# Side-chain swaps in a minibinder against a Leifsonia antitoxin domain protein

Target sequence: MAPRGKDKEVIWLAQCLLDGIGASLLSRLAGTESPLGAYVWPEWGDPGPDAAEAARVRVAYDVWKMLAPRRGDDWVVEWLMTPNPVVGRRPADAIAADDFAGVLQAAQFVRDGDALDDPDEDEEYEEEL

Starting binder sequence: SELYRKMAELSKKYNIDPKKYPLARVIEIIREQIGPDLTDDEILEEADKLLKYMSKKLKAAAQ

Here is the predicted structure of the unmutated complex.
């Protein structure tokens, strides 16, 4: 069922992320104080995410959508937890600290490289000539 | 059971209404997301963290 209003939209995004990356990582990047904090949002709706938690979930969702279709969920989990030179720390920790720009840029670099590998394989052959 | 009694004590500690947030469901979430074979003490440790977070958020929302 499609969410209504901004709180319900973020809860729906969180449910998608729970299915993809799990409760512990989602709760960490959202900055909850329990490793299950983000799980209760879709369960009861009240309490729901606050504005800071919502912003972190939206960024995490954007990253997940950029990368998971080609790379898979397990790769994205590991990427979020691996220190990244573009980000300057683990992307998950940067998200939890509200430091989004580098995370989005780093994810975009991966996505742009993936797009070049997928749709243009025959063109790579021609460039070699 | 002893687990349920201790869970009820945690709900009282954090002022969580068990009619809105059933204790059986909290335990079920912990087993599903952390592990199905947790001891009672491990369940209570995770429940303490979760109910504390929920209490903090519910108090903030009431203001």

The target is an antitoxin Xre/MbcA/ParS-like toxin-binding domain-containing protein from Leifsonia, possibly one domain of it. The site combines a hydrophobic patch (Leu36, Tyr39, Val40, Trp41 and Trp44) with acidic residues (Glu33, Glu43, Asp46, Asp50 and Glu53), spread over helices and their adjoining loops. The binder, a 63-residue minibinder, meets it with helices 2 and 3 and the loop preceding helix 2.

All structures are predictions, and every effect on binding is computed from them rather than measured. Each mutant is compared with the template, the best design up to that point, which is initially the starting binder.

## E46W

E46W is predicted to bind far worse than the template. The binder's Glu46, in helix 3, only grazes target Pro35, and with tryptophan there the complex cannot be modelled reliably. Losing so slight a contact does not explain the result, though the large ring may be hard to accommodate.

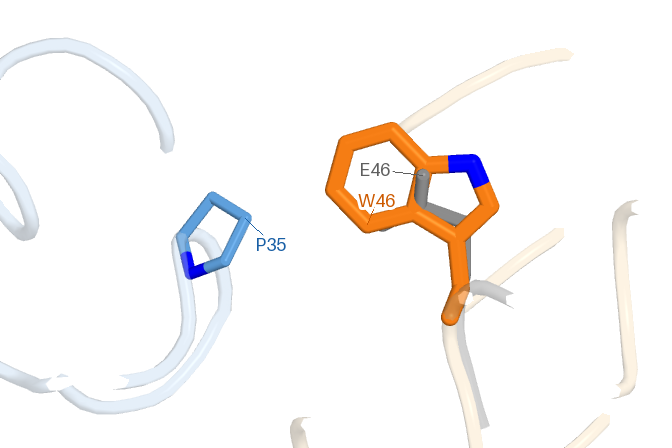
E46W beside target Pro35, with the old side chain in gray, the new one in orange and the target in blue. Throughout, dashed lines are the polar contacts of just the one model drawn; the discussion ignores those that don't recur across predictions.

## K57P

K57P ranks worse. In the template, Lys57 of helix 3 lies against target Pro47 and forms salt bridges with Asp50 and Glu53, whereas the mutant's placement is uncertain. Proline removes the positive charge and also tends to break helices, so either effect could be responsible.

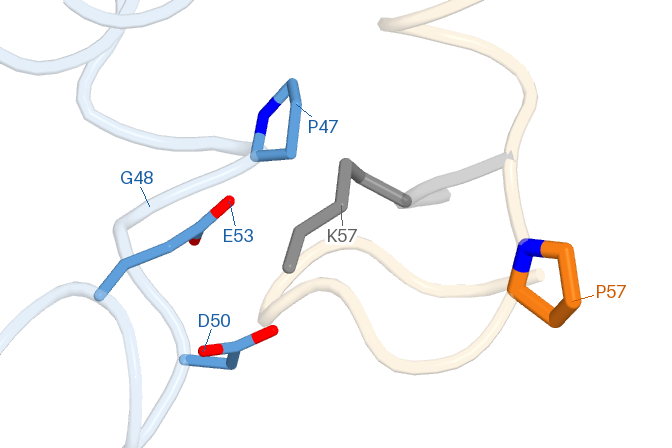
K57P laid onto the template's pose, with target Pro47, Gly48, Asp50 and Glu53.

## Y21D

Predicted binding is weaker with Y21D. The binder's loop residue Tyr21 contacts target Trp44, Asp46 and Pro47 and hydrogen-bonds to the Asp46 backbone. The mutant yields no dependable complex, plausibly because aspartate gives up aromatic packing and brings a negative charge near an acidic loop.

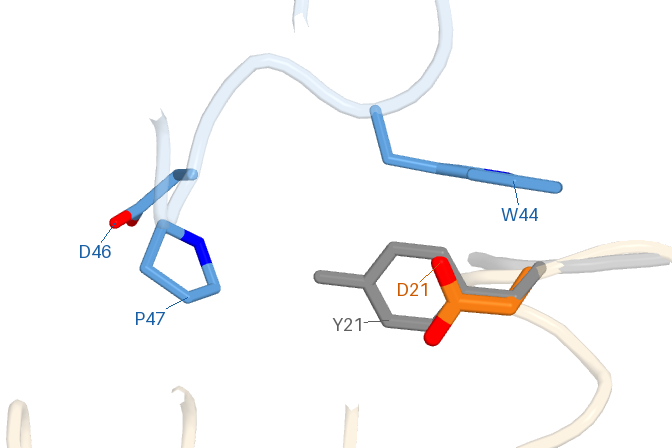
Y21D with target Trp44, Asp46 and Pro47.

## M54K

M54K ranks far better and becomes the template. Met54, in binder helix 3, rests against target Val40 and Trp44, while lysine instead hydrogen-bonds to the Trp44 backbone. Its long chain ends in an amine suited to a backbone carbonyl, and its charge probably complements the acidic surroundings.

Other contacts shift too. Binder Lys57 gains a hydrogen bond to the target's Gly48 backbone, and binder Ile29 and Leu50 reach target Leu36 and Ser34, respectively. Binder Lys20 and Tyr21 let go of target Asp46, which suggests that those contacts are dispensable.

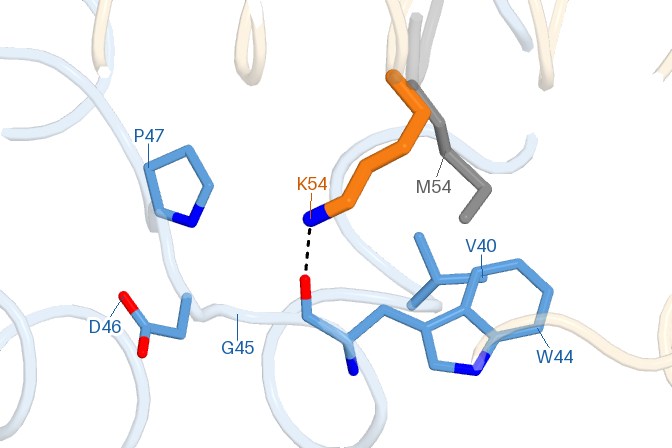
M54K with target Val40 and Trp44 through Pro47.

## Q33Y

Q33Y underperforms in silico by a wide margin. Gln33, in binder helix 2, touches target Leu36 and Tyr39. Tyrosine keeps both, reaches target Ala23 and hydrogen-bonds to the Ser24 backbone, but binder Ile34 and Leu50 lose target Pro35 and Ser34. The ring may make its new contacts at the cost of how its neighbors sit.

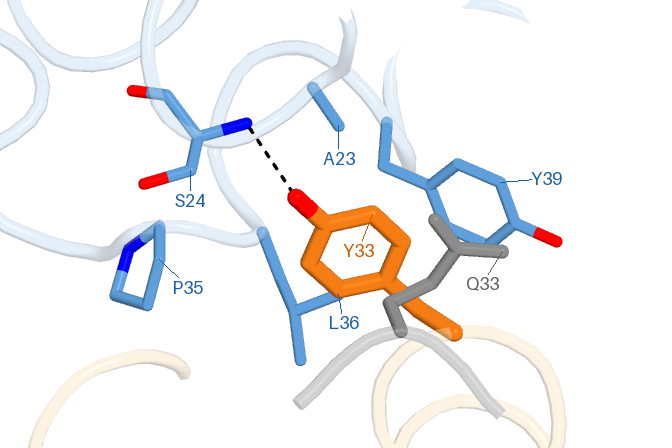
Q33Y with target Ala23, Ser24, Pro35, Leu36 and Tyr39.

## K20F+Y21W+Q33I

K20F+Y21W+Q33I is predicted to bind much worse. In the template, Lys20 brushes target Trp44, Tyr21 leans on that ring, and Gln33 meets target Leu36 and Tyr39. Although the replacements are more hydrophobic, the mutant cannot be placed with confidence, and no single swap can be blamed.

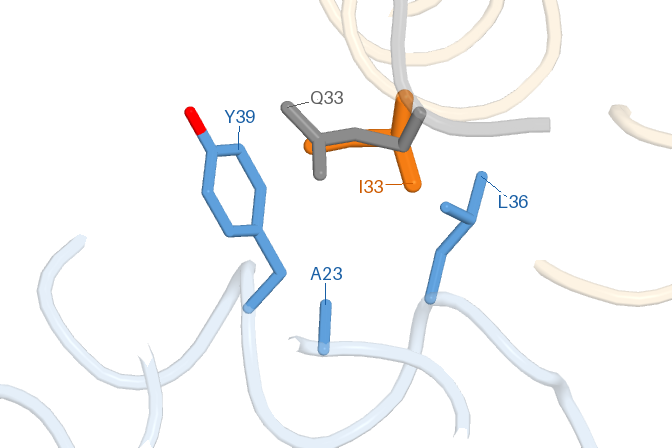
Q33I with target Ala23, Leu36 and Tyr39.

## V26Y+Q33L+Y53H

V26Y+Q33L+Y53H ranks far worse, and its binding mode is unresolved. The template's Val26 contacts target Trp44, its Gln33 contacts Leu36 and Tyr39, and its Tyr53 hydrogen-bonds to target Trp41 and Glu53. Histidine may be too short to keep those bonds, and tyrosine at 26 may crowd the patch, but the effects cannot be separated.

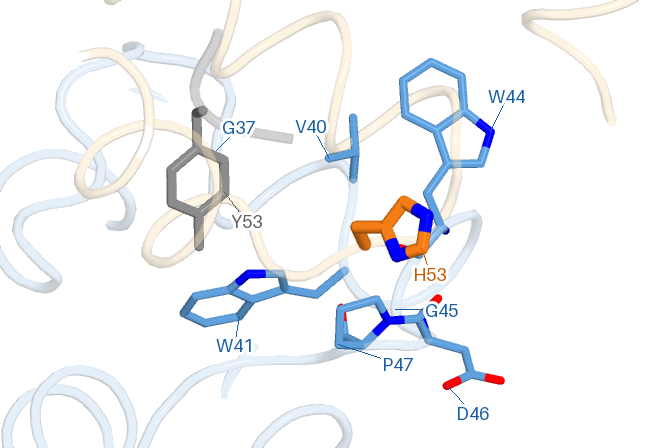
Y53H laid onto the template's pose, with target residues including Gly37, Val40, Trp41 and Trp44.

## E46V+K49E+Y53D

With E46V+K49E+Y53D, predicted binding is far weaker and no reliable complex emerges. Along template helix 3, Glu46 skims target Pro35, Lys49 meets Ser34, and Tyr53 nestles against Thr32, Gly37 and Glu53. Removing the tyrosine ring and adding negative charge opposite an acidic site are both plausible costs.

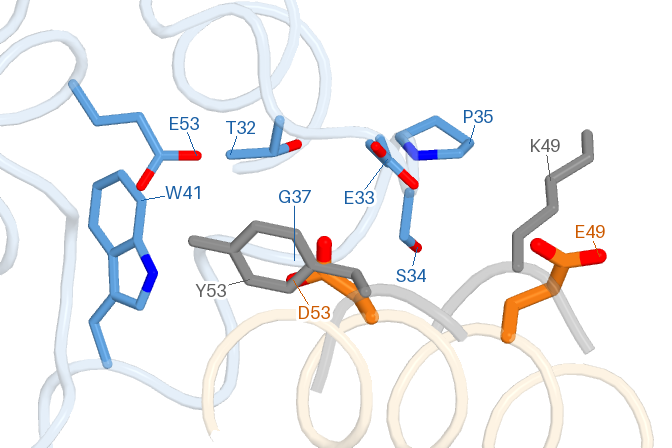
Y53D and K49E with target Thr32 through Pro35, Gly37, Trp41 and Glu53.

## K54V

K54V ranks much worse than the template. Valine touches target Pro47 but cannot donate lysine's hydrogen bond to the Trp44 backbone. Binder Tyr21 recovers its bond to the target's Asp46 backbone, while binder Ala61 loses Pro47. This single swap supports the value of a long, positively charged donor at position 54.

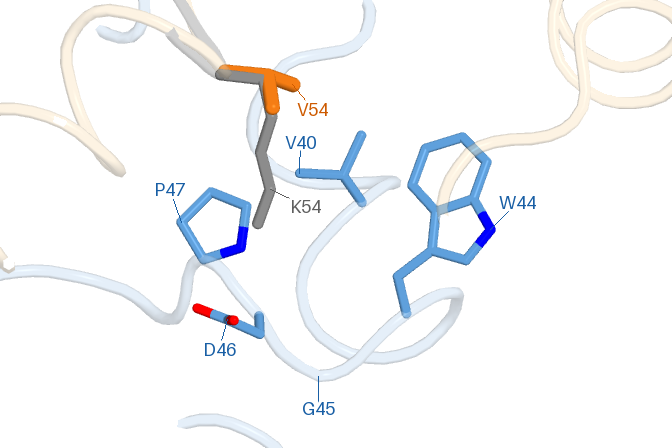
K54V with target Val40 and Trp44 through Pro47.

## R5E+R25K+E28K

R5E+R25K+E28K strongly underperforms in silico, leaving the binder's position uncertain. Of the three original residues, only Arg25 in helix 2 contacts the target steadily, forming a salt bridge with Glu43. Lysine keeps the charge but may lack arginine's reach and geometry, and the other swaps could affect the binder's own fold.

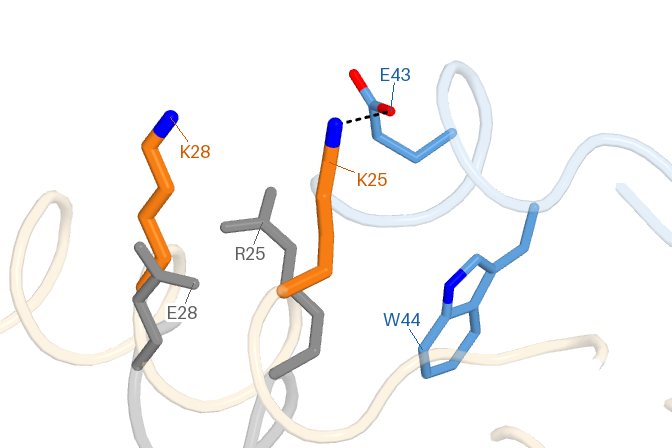
R25K and E28K with target Glu43 and Trp44.

## K49R+K54F+A61K

K49R+K54F+A61K is predicted to bind far worse. On the binder, Arg49 contacts target Pro35 in place of Ser34, Phe54 lies against Trp44, and Lys61 adds a salt bridge with Asp46. However, the hydrogen bond from position 54 disappears, and binder Ile29 loses target Leu36 and Trp44. These losses may outweigh the new ion pair.

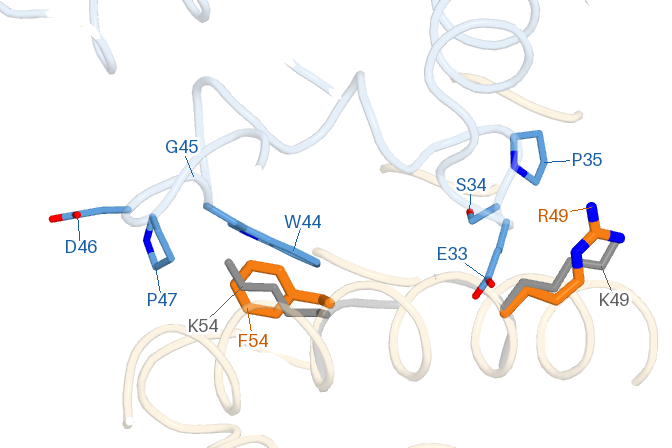
K54F and K49R with target Glu33 through Pro35 and Trp44 through Pro47.

## R25H+E46G+K49P

Predicted binding is much weaker for R25H+E46G+K49P, which has no well-defined place on the target. Histidine, short and mostly neutral, is unlikely to preserve the salt bridge from binder Arg25 to target Glu43. Glycine and proline could also destabilize helix 3 where it passes target Ser34 and Pro35.

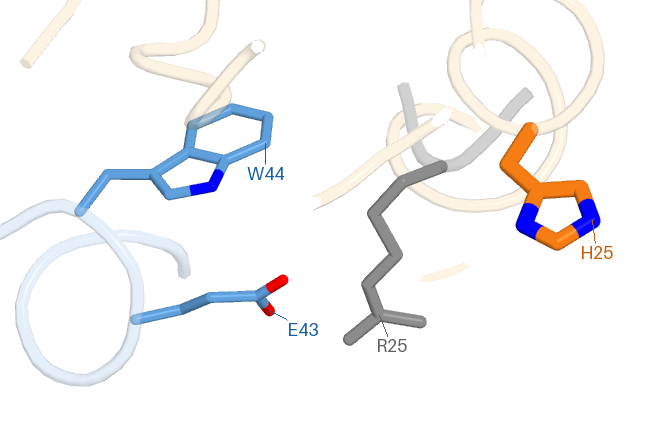
R25H laid onto the template's pose, with target Glu43 and Trp44.

## K57I

K57I ranks far worse. The template's Lys57 bonds to the target's Gly48 backbone and pairs with Asp50 and Glu53. An isoleucine side chain can do neither, and the modelled complex is unreliable. Since isoleucine is much less disruptive to a helix than proline, the result points to the charged amine itself.

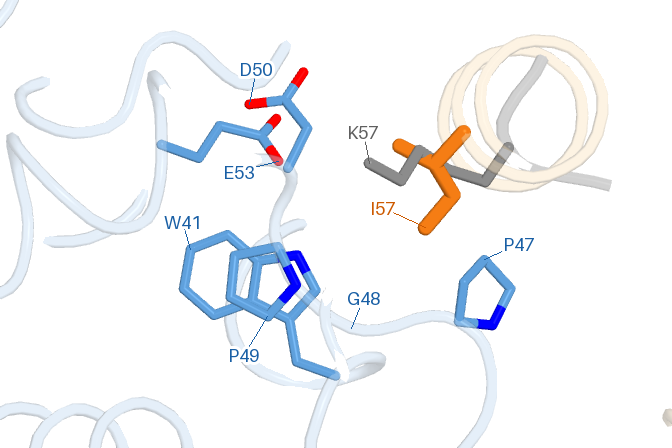
K57I with target Trp41, Pro47 through Asp50, and Glu53.

## E32Q+Q33L+L50A

E32Q+Q33L+L50A underperforms heavily in silico and gives no trustworthy arrangement. In the template, Glu32 lightly touches target Tyr39, Gln33 meets Leu36 and Tyr39, and Leu50 covers Ser34, Leu36 and Val40. Alanine at 50 probably leaves a gap over the hydrophobic patch, although that swap is not tested alone.

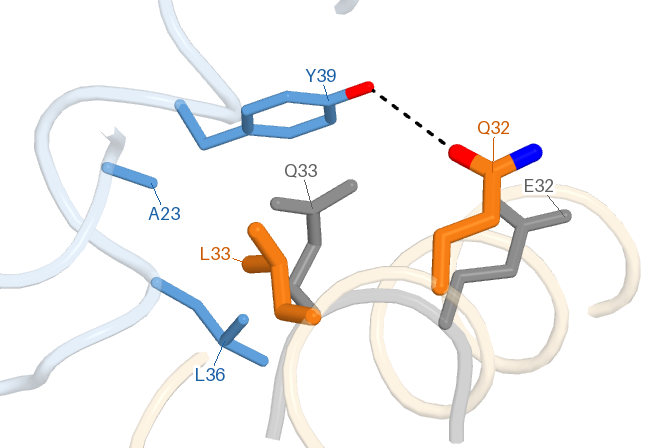
Q33L and E32Q with target Ala23, Leu36 and Tyr39.

## L23M+K49S+K54I

L23M+K49S+K54I is predicted to bind much worse. Binder position 23 makes no stable target contact before or after, and Ser49 retains only a glancing contact around target Ser34. Binder Ile54 touches target Val40 and Pro47 but lacks the bond to the Trp44 backbone, a loss it shares with the other nonpolar residues tried there.

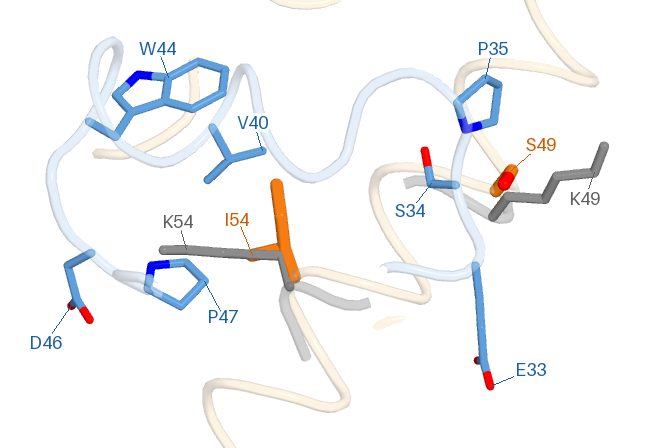
K54I and K49S with target residues including Ser34, Val40, Trp44 and Pro47.

## Q33G+K59E+A62K

Q33G+K59E+A62K outperforms the template in silico, and all three swaps are carried forward alongside M54K. Binder Gly33 keeps only faint contact with target Leu36 and Tyr39, while positions 59 and 62 in helix 3 have no steady partner on the target in either design.

Elsewhere on the binder, Glu32 gains a hydrogen bond to target Tyr39, Ile29 shifts from Leu36 to Val40, and Lys54 settles against Trp44, although Leu50 loses Ser34 and Leu58 loses Pro47. Removing the side chain at 33 may let helix 2 sit more favorably, but no swap can be credited individually.

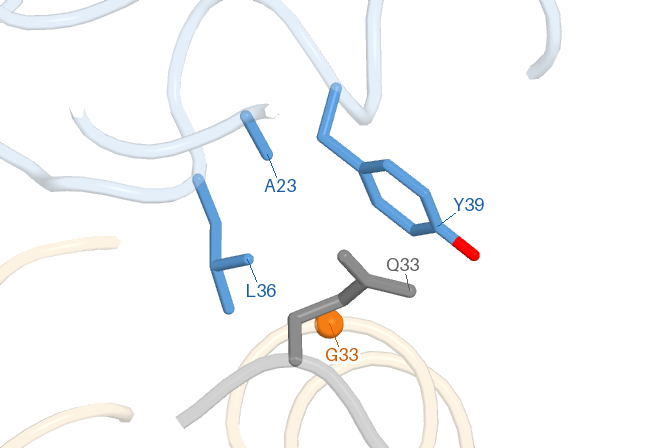
Q33G with target Ala23, Leu36 and Tyr39.

## Y53T

Y53T ranks worse than the new template. Threonine hydrogen-bonds to the target's Ser34 backbone, and binder Lys52 gains a salt bridge with target Glu33. These apparently do not make up for tyrosine, whose ring lies against target Thr32, Gly37 and Glu53 and carries a hydroxyl far enough to bond with Trp41 and Glu53.

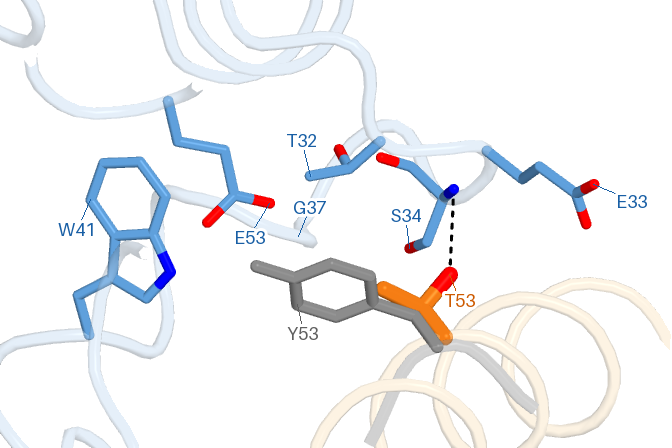
Y53T with target Thr32 through Ser34, Gly37, Trp41 and Glu53.

## V26W+E32M+K57N

For V26W+E32M+K57N, predicted binding is far weaker. Binder Trp26 covers target Val40 and Trp44 while binder Ile29 loses both, as though displaced by the larger ring. Met32 gives up the hydrogen bond to target Tyr39. Asn57 keeps the bond to the target's Gly48 backbone but not the salt bridges with Asp50 and Glu53. Any of these losses could contribute.

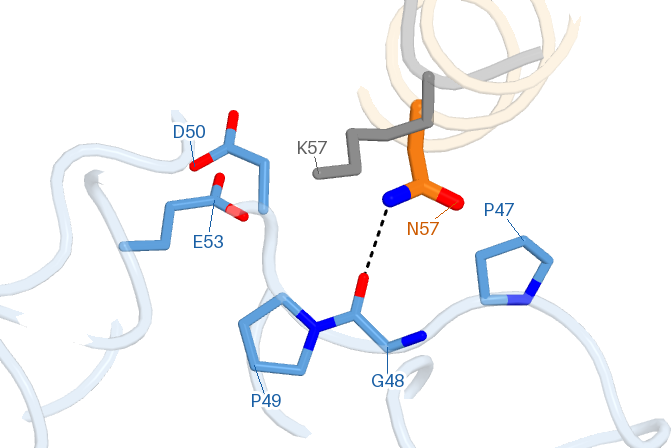
K57N with target Pro47 through Asp50 and Glu53.

## K49A+K57A+L58F

K49A+K57A+L58F is predicted to bind worse. Binder Ala49 still touches target Ser34, and Ala57 and Phe58 both rest on target Pro47. The polar links from position 57 to target Gly48, Asp50 and Glu53 are gone, and binder Leu50 and Lys54 no longer press against Trp44. The added nonpolar contact seems an inadequate substitute.

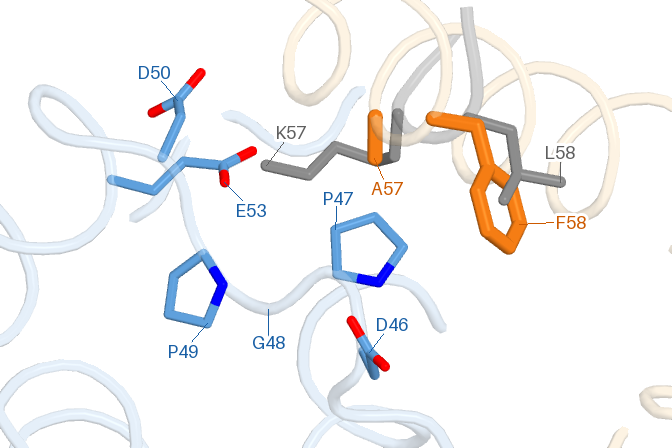
K57A and L58F with target Asp46 through Asp50 and Glu53.

## The resulting design and the target's preferences

The best design overall is M54K+Q33G+K59E+A62K. It ranks far better than the starting binder, and its interface is predicted with confidence.

Final binder sequence: SELYRKMAELSKKYNIDPKKYPLARVIEIIREGIGPDLTDDEILEEADKLLKYKSKKLEAAKQ

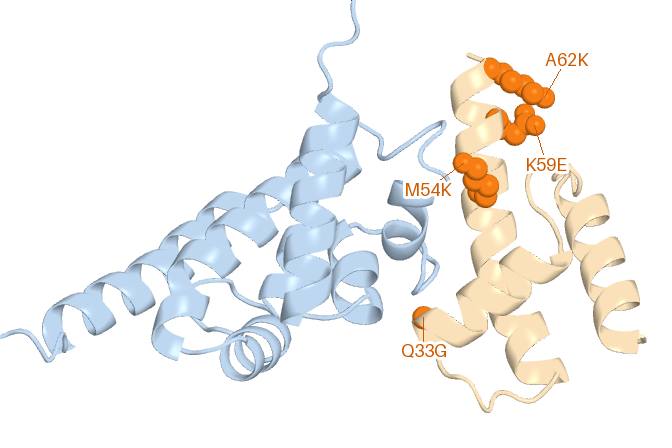
The final complex, with the target in pale blue, the binder in pale orange and side chains that differ from the start as orange spheres.

The predictions favor a binder that covers the hydrophobic patch and offers long hydrogen-bonding side chains to the polar groups around it. The clearest evidence comes from single swaps in helix 3. Position 54 favors lysine, which bonds to the target's Trp44 backbone, over a nonpolar residue. Position 57 also favors lysine, paired with target Asp50 and Glu53, and position 53 favors tyrosine, which reaches target Trp41 and Glu53.

In the final model, binder Tyr21, Val26, Ile29, Ile30, Ile34 and Leu50 supply aromatic and aliphatic cover for target Leu36, Tyr39, Val40 and Trp44. Binder Arg25 and Lys56 pair with target Glu43 and Glu33, and binder Glu32 bonds to target Tyr39. Apart from Tyr21, these positions are changed only in combination or not at all, so their requirements are less certain.

The predictions disfavor proline in helix 3, acidic replacements for the interface tyrosines, loss of the lysines at 54 and 57, and large rings at 33 or 46. Glycine at 33 is at least well tolerated. At this site, an added contact does not tend to improve predicted binding when it comes at the expense of the main polar links or the packing around them.